Side-chain replacements in a minibinder against phosphomevalonate dehydratase

The target was the small subunit of phosphomevalonate dehydratase.

Target sequence: MEIKGRSISKGIVEGEALVSHKPISFLGGVNKEGIVVDRESDIYGKSIKDRILVFPTGKGSTVGSYVIYALGRKGILKGIVNRECEPIVATGAILGRIPLVDNIDISKIETGDWVVLDGDKGIVKIYKRD

Starting binder sequence: ESREERKRRAEREIREILRQLLALMRRIEELEEEEEEESEEEVAAVRREYEEPFNEFDYIIRLVPGLNSDEFIRLLREVAEEEEEEQ

Folding the sequences together gives this model.
């Protein structure tokens, strides 16, 4: 399945999807190793490492832009798909060189799906797990 | 001052804040990578710089109309590309 969205941050990557249905706050919600440590998160305890992180939108402190930037620089956060990207996530992704496409109906993606993220064209290809 | 001149001035101000933010992010990254044990004074200095650009960034994204639009993304990409060309 191929969905056209909006190119936010360029680059082409692929990986297994990790889907959160709730907004993510990176400051205090994701640690330096890429583990989700926000106990209120529906993906609490999961690792974002080597995955395409899929979530509706960001929230919280603008310091979260640095958290995202650093995760990109370390090669931990591979790519992002959003329903609607907000400035904190956009800033961290663009400056941290993390491919990002938004305006995607993320209900089409499930954790474990294989995702090809084309941040240059704003295209998301979804290969269902089964 | 015309509407177009106000827009250009606002864009220049936003670009400058984004440049300062990127410079700060790189500074923090360098400190985190270079030493497990660092001077408390150096970390404290970065924290003071850290607050000011992020406070300005928070003001921009919460209070200035249009910053969550395609225009903000364009400005952000331009700043990121400027940094890449300087390397």
């Amino acid at each position: 399945m191929e969905i056209k969205g909006r190119s936010i941050s360029k680059g082409i990557v692929e990986g297994e999807a990790l889907v959160s249905h709730k907004p993510i706050s990176f400051l205090g919600g994701v640690n330096k190793e890429g583990i989700v440590v926000d106990r209120e998160s529906d993906i609490y305890g999961k690792s974002i490492k080597d995955r395409i992180l899929v979530f509706p939108t960001g929230k919280g402190s603008t310091v979260g832009s640095y958290v995202i930037y650093a995760l990109g620089r370390k090669g931990i956060l591979k790519g992002i798909v959003n329903r609607e990207c907000e400035p904190i996530v956009a800033t961290g992704a663009i400056l941290g060189r993390i491919p990002l496409v938004d305006n995607i109906d993320i209900s089409k993606i499930e954790t474990g799906d294989w995702v090809v993220l084309d941040g240059d064209k704003g295209i998301v290809k979804i290969y269902k797990r089964d | 001052e015309s509407r177009e001149e106000r827009k250009r001035r606002a864009e220049r101000e936003i670009r400058e804040i984004l440049r300062q933010l990127l410079a700060l992010m790189r500074r923090i990254e360098e400190l985190e990578e270079e030493e497990e044990e660092e001077s408390e004074e150096e970390v404290a200095a970065v924290r003071r710089e850290y607050e000011e650009p992020f406070n300005e960034f928070d003001y921009i994204i919460r209070l200035v109309p249009g910053l969550n639009s395609d225009e903000f993304i364009r400005l952000l990409r331009e700043v990121a590309e400027e940094e890449e060309e300087e390397q």

All structures and binding effects were computed, not measured, and may be mistaken.

Round 1 made the replacements Met25Leu and Arg26Asp in the binder's first helix. Met25 had rested against target Ser65, Tyr66, Tyr69 and Leu95, while Arg26 only grazed Tyr69. The pair was predicted to be severely damaging, and the starting design remained the running best. The variant could not be placed reliably on the target. Branched leucine may have fitted poorly where flexible methionine had lain, though the charge reversal could also have contributed.

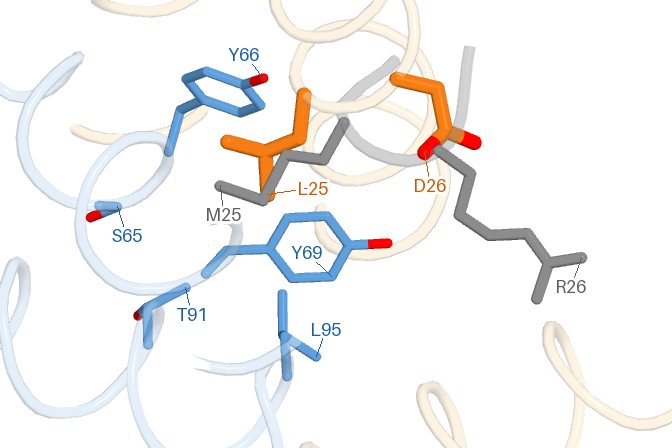
Met25Leu and Arg26Asp, with old side chains in gray, new ones in orange, and target Ser65, Tyr66, Tyr69, Thr91 and Leu95 in blue. Throughout, dashed lines are the polar contacts of just the one model drawn; a bond that most other predictions lack is treated as absent in the text.

Round 2 combined Arg8Gln in the first helix with Asp58Leu in the second. Arg8 had no lasting target contact, and Asp58 lay against target Thr62. The result was computed to be strongly favorable, and both replacements were carried forward. Gln8 stayed off the interface, while Leu58 met target Pro87. Binder Tyr50 gained a hydrogen bond to target Ser65, binder Phe54 traded target Val63 for Ser65, and binder Glu51 picked up Val63. Exchanging a charge for a hydrocarbon beside the proline ring plausibly improved the fit, although Asp58Leu was not tested alone.

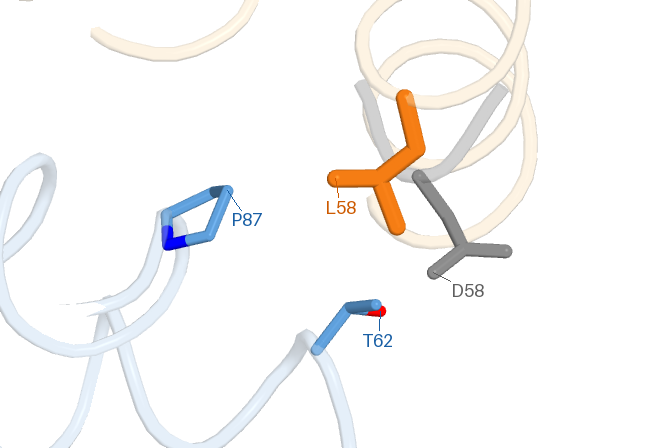
Asp58Leu with target Thr62 and Pro87, the old binder overlaid on the new pose.

Round 3 tried Glu29Leu in the first helix and Ile73Val in the third. Glu29 had formed a hydrogen bond to target Tyr69 and a salt bridge with Arg73, and Ile73 had touched target Ile8 and Ile94. The replacements were predicted to be tolerated, with no clear gain, and were not kept. Leu29 still leaned on target Arg73, and Val73 retained only target Ile8, suggesting that the glutamate's polar bonds were dispensable.

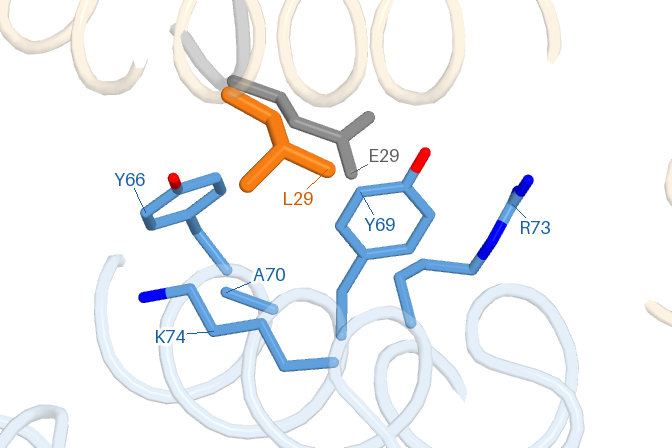
Glu29Leu with target Tyr66, Tyr69, Ala70 and Arg73.

Round 4 introduced Ala45Val in the second helix, off the interface, and Ala80Leu in the third, where the alanine backbone had hydrogen-bonded to target Arg97. This was computed to be highly unfavorable and was discarded. Val45 made no stable contact. Leu80 reached target Ile94 and Leu95, but binder Leu76 lost target Ala90, and binder Glu83 lost its salt bridge to target Arg97. The added bulk may have nudged the helix out of place.

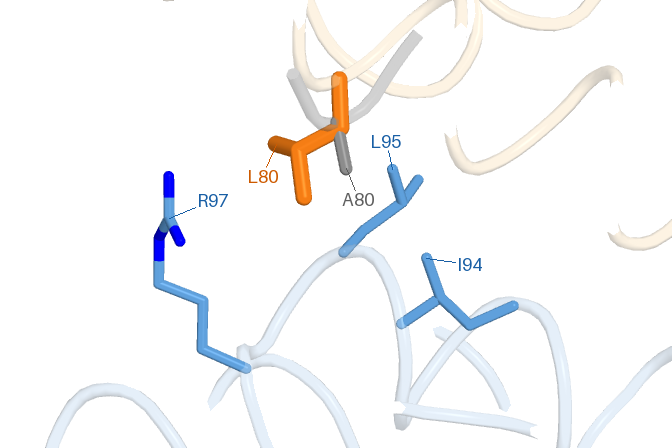
Ala80Leu with target Ile94, Leu95 and Arg97.

Round 5 neutralized two acids through Glu32Gln and Glu84Leu. Glu32, in the first helix, had lain against target Tyr66 and hydrogen-bonded to it, while Glu84, in the third, had a salt bridge with target Arg97. Predicted to be very damaging, the pair was dropped. Gln32 kept the hydrogen bond and Leu84 touched the arginine, but the bonds from binder Ala80 and Glu83 to that arginine disappeared too. Weaker charge pairing around target Arg97 was a likely cause.

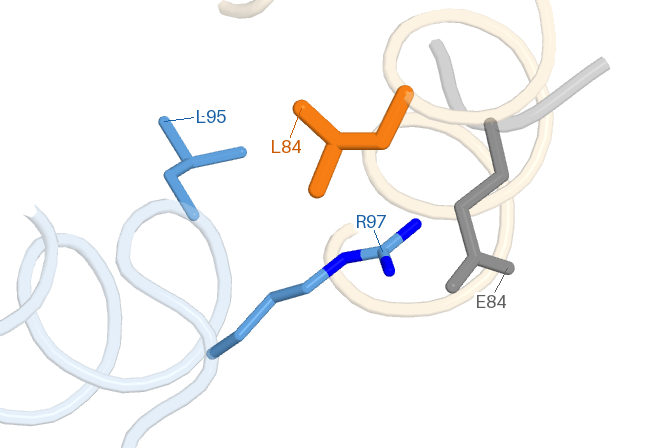
Glu84Leu with target Leu95 and Arg97.

Round 6 changed neighbors in the second helix with Tyr50Leu and Glu51Arg. Both old residues had contacted target Val63, and the tyrosine had also hydrogen-bonded to target Ser65. The variant was computed to be strongly unfavorable, so the running best stood. Leu50 touched target Val63 and Tyr66 but had no hydroxyl to offer the serine, and Arg51 only brushed the surface. Either loss could have mattered.

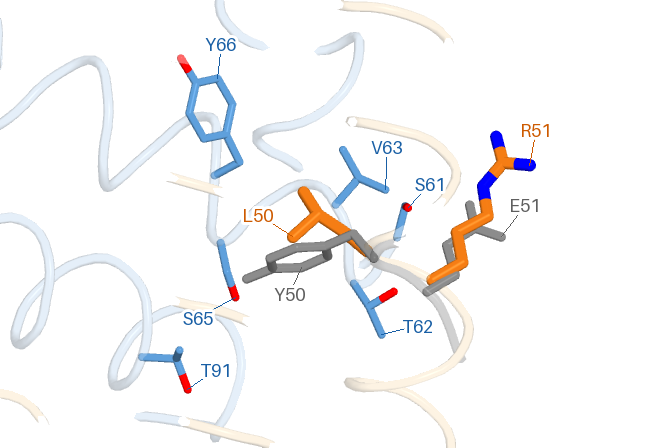
Tyr50Leu and Glu51Arg with target Thr62, Val63, Ser65 and Tyr66.

Round 7 placed Ser69Gln and Glu84Trp at opposite ends of the third helix. Ser69 had hydrogen-bonded to target Arg6, and Glu84 had paired with target Arg97. The combination was predicted to be damaging and was set aside. Gln69 kept its bond and added another to the backbone of target Cys85. Trp84 lay against target Arg97, which again lost its polar links to binder positions 80, 83 and 84. Nonpolar contact seemed a poor substitute for an acid there.

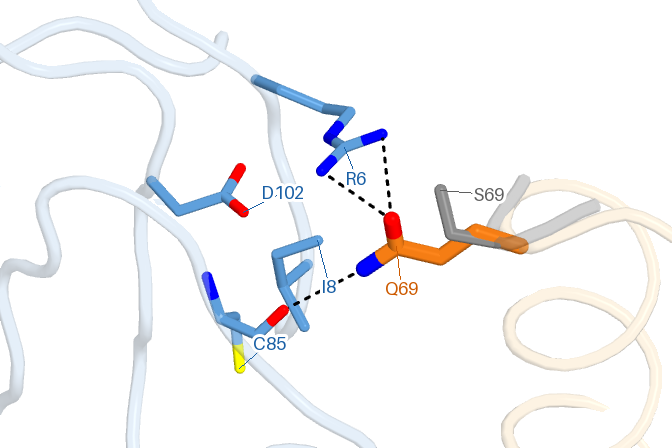
Ser69Gln with target Arg6, Ile8, Cys85 and Asp102.

Round 8 made Glu1Leu at the binder's amino terminus and Glu71Asp in the third helix. Neither glutamate had been in consistent contact with the target. The pair was predicted to be advantageous, and both replacements entered the running best. The new residues also stayed off the interface, and binder Ile73 lost its contact with target Ile94. The contacts did not explain the gain.

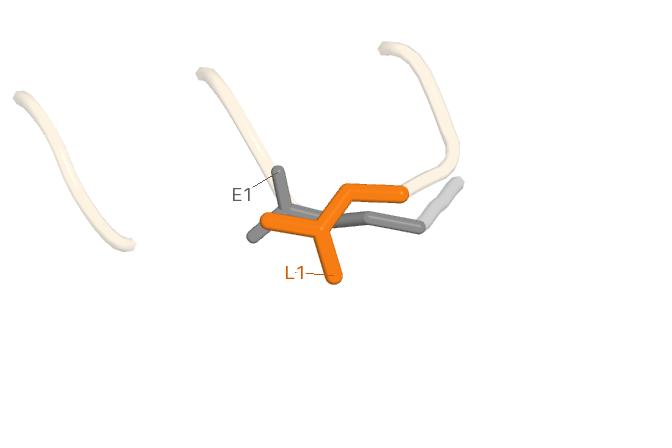
Glu1Leu, with no target residue near enough to be drawn.

Round 9 applied Glu29Leu and Ile73Val to this new running best, in which Glu29 had a salt bridge with target Arg73 and binder Ile73 touched target Ile8. The effect was again computed to be about neutral, and neither replacement was adopted. Leu29 lay against target Tyr69 and Arg73, Val73 held on to target Ile8, and binder Arg47 lost target Val63. Nonpolar contact may have offset the missing salt bridge.

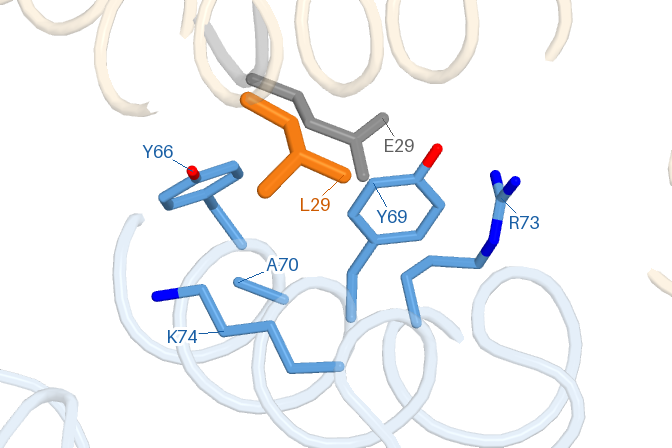
Glu29Leu with target Tyr69, Ala70, Arg73 and Lys74.

Round 10 paired Ile28Met in the first helix with Leu76Phe in the third. Ile28 had touched target Tyr66, and Leu76 had nestled among target Ala90, Thr91, Ile94 and Leu95. The design was computed to be highly unfavorable and went no further. Met28 kept the tyrosine contact, and Phe76 kept all its neighbors except Leu95. The ring was perhaps too bulky for this patch of target helix, though a cost from methionine could not be excluded.

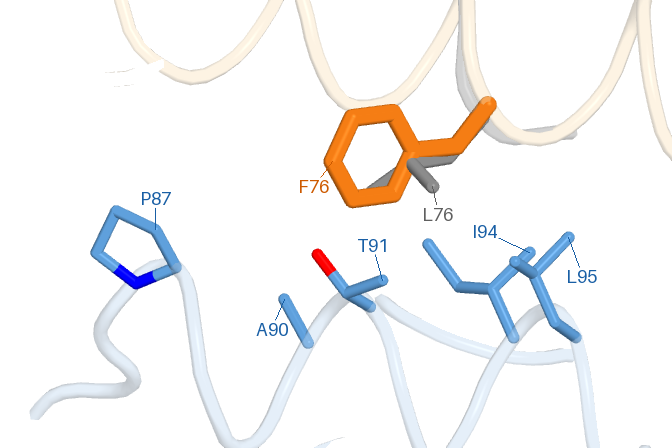
Leu76Phe with target Pro87, Ala90, Thr91, Ile94 and Leu95.

Round 11 tested Leu22Tyr, at a first-helix position touching target Leu95, together with Ala80Gln, where the backbone had bonded to target Arg97. These were predicted to be tolerated, leaving the running best unchanged. Tyr22 still met Leu95, and Gln80 rested against Arg97 without the backbone bond. Unlike leucine at position 80, glutamine left the neighboring salt bridges intact, which might explain the milder result.

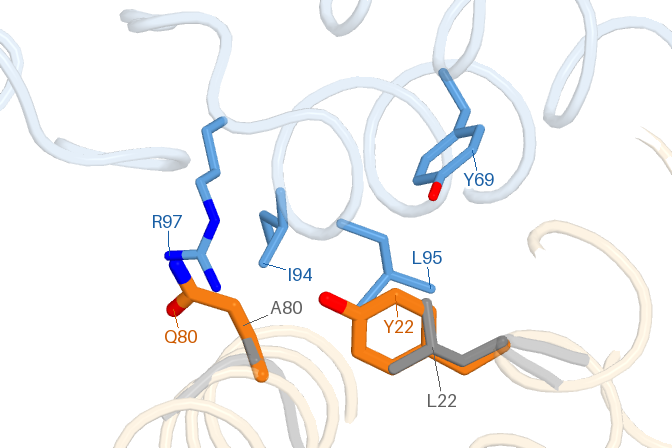
Ala80Gln and Leu22Tyr with target Tyr69, Ile94, Leu95 and Arg97.

Round 12 brought in Leu22Lys and Leu76Ile. Both leucines had touched target Leu95, and Leu76 had also met target Ala90, Thr91 and Ile94. The computed outcome was essentially unchanged, and the pair was not retained. Lys22 preserved its contact, Ile76 gave up only Leu95, and binder Arg77 settled against target Ile8 and Ile94. Since isoleucine and phenylalanine lost the same contact, size or shape at position 76 appeared more important than reaching Leu95.

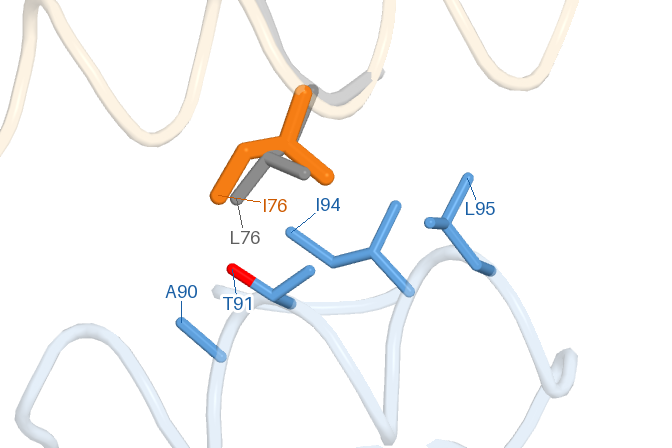
Leu76Ile with target Ala90, Thr91, Ile94 and Leu95.

Round 13 altered the second helix with Tyr50Asn and Asn55Ser. Tyr50 had engaged target Val63 and Ser65, whereas Asn55 had only skimmed target Thr62. The change was predicted to be severely damaging and was rejected. Asn50 had no stable contact, Ser55 remained marginal, and binder Phe54 shifted from target Ile88 and Thr91 toward Val63 and Tyr66. Asparagine was probably too short to stand in for tyrosine.

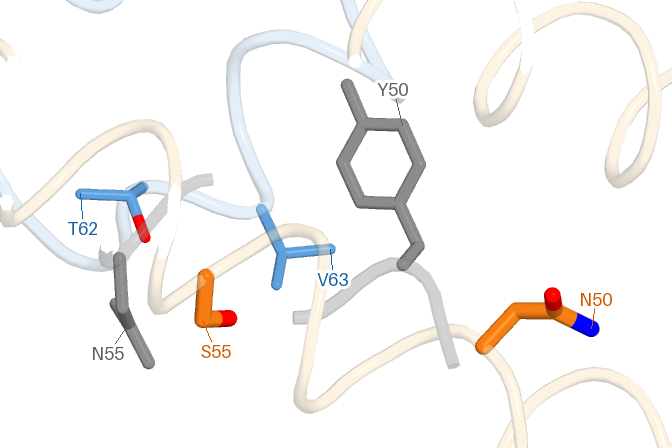
Tyr50Asn and Asn55Ser with target Thr62 and Val63, the old binder overlaid on the new pose.

Round 14 combined Tyr50Phe, removing the hydroxyl from the residue bonded to target Ser65, with Leu76Ala, shortening the side chain that met target Ala90, Thr91, Ile94 and Leu95. This was computed to be unfavorable and was not kept. Phe50 touched target Thr62, Val63 and Ser65 without a hydrogen bond, and Ala76 reached only target Ile94. The missing bond, the thinner packing or both could have been responsible.

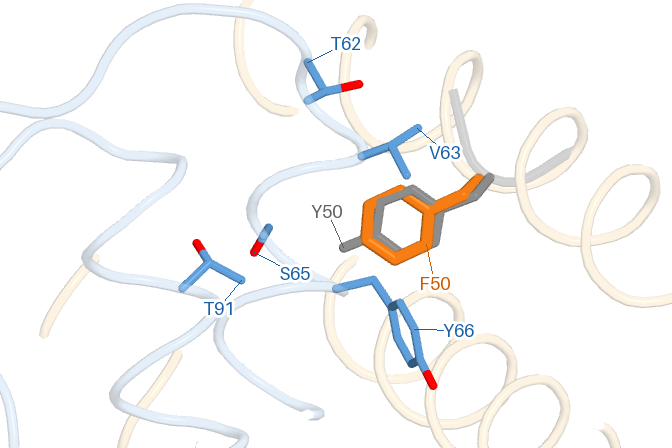
Tyr50Phe with target Thr62, Val63, Ser65 and Tyr66.

Round 15 joined Glu29Ile to Phe54Gln. Glu29 had paired with target Arg73, and Phe54, in the second helix, had spanned target Thr62, Ser65, Pro87, Ile88 and Thr91. The replacements were predicted to be damaging, and the running best stayed. Ile29 lay against target Tyr69, Ala70 and Arg73. Gln54 kept target Thr62 and hydrogen-bonded to Ser65 but lost the rest. As leucine had been tolerated at position 29, removing the aromatic ring was the likelier cause.

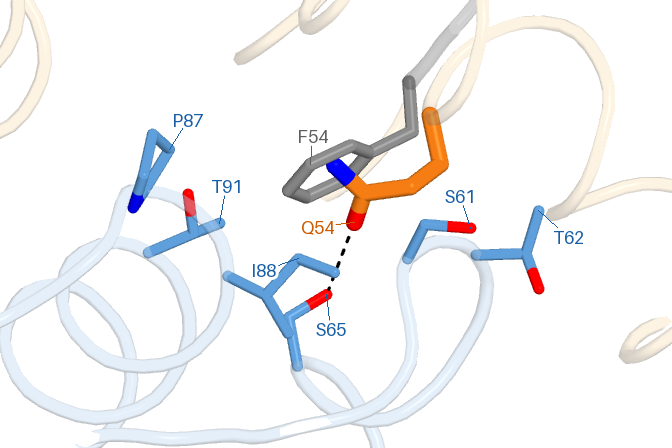
Phe54Gln with target Thr62, Ser65, Pro87, Ile88 and Thr91.

Round 16 made Ile61Ala in the second helix and Ile73Glu in the third, where the isoleucines had touched target Pro87 and Ile8, respectively. Computed to be strongly unfavorable, the pair was discarded. Ala61 fell out of contact. Glu73 met target Ile8 and Ile94, but binder Asp70 lost its salt bridge to target Arg6, and binder Arg77 its bond to the backbone of target Ser7. Placing a charge between nonpolar side chains and reducing cover on the proline may both have been costly.

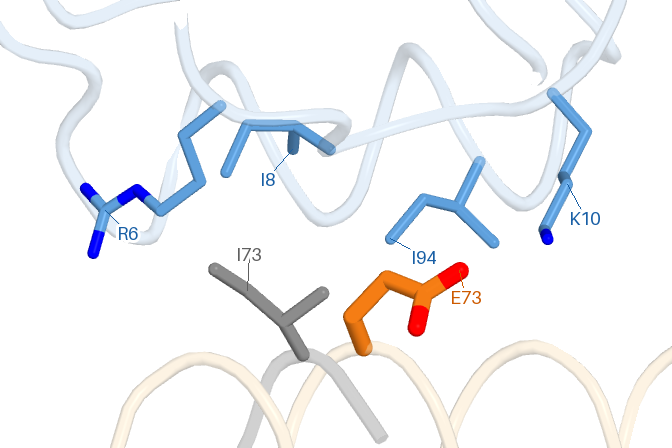
Ile73Glu with target Arg6, Ile8, Lys10 and Ile94.

The best design overall came from round 8 and carried Glu1Leu, Arg8Gln, Asp58Leu and Glu71Asp. It was computed to be far more favorable than the start, with a confidently modelled interface.

Final binder sequence: LSREERKQRAEREIREILRQLLALMRRIEELEEEEEEESEEEVAAVRREYEEPFNEFLYIIRLVPGLNSDDFIRLLREVAEEEEEEQ

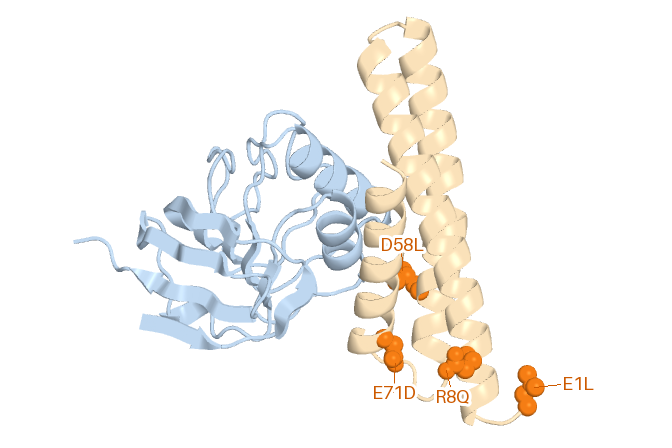
The final complex, with the target in pale blue, the binder in pale orange and side chains that differ from the start as orange spheres.

The predictions favored a largely nonpolar center. This meant methionine at binder position 25 against target Tyr66, Tyr69 and Leu95, tyrosine at 50 for target Val63 and Ser65, and phenylalanine at 54 with aliphatic residues at 58 and 61 around target Pro87. Medium-sized aliphatic side chains suited binder position 73, beside target Ile8, and position 76, beside target Ala90, Thr91 and Ile94.

At the rim, the favored design placed acids at binder positions 83 and 84 for target Arg97, at 70 for target Arg6 and at 32 for target Tyr66 and Lys32, with binder Arg77 bonding to the target backbone at Ser7 and Ile8. Binder positions 22 and 29 were more permissive. Although replacements were only tested in pairs, the predictions argued against trimming the central side chains, adding a ring at 76 or leucine at 80, putting an acid at 73, or removing the one at 84.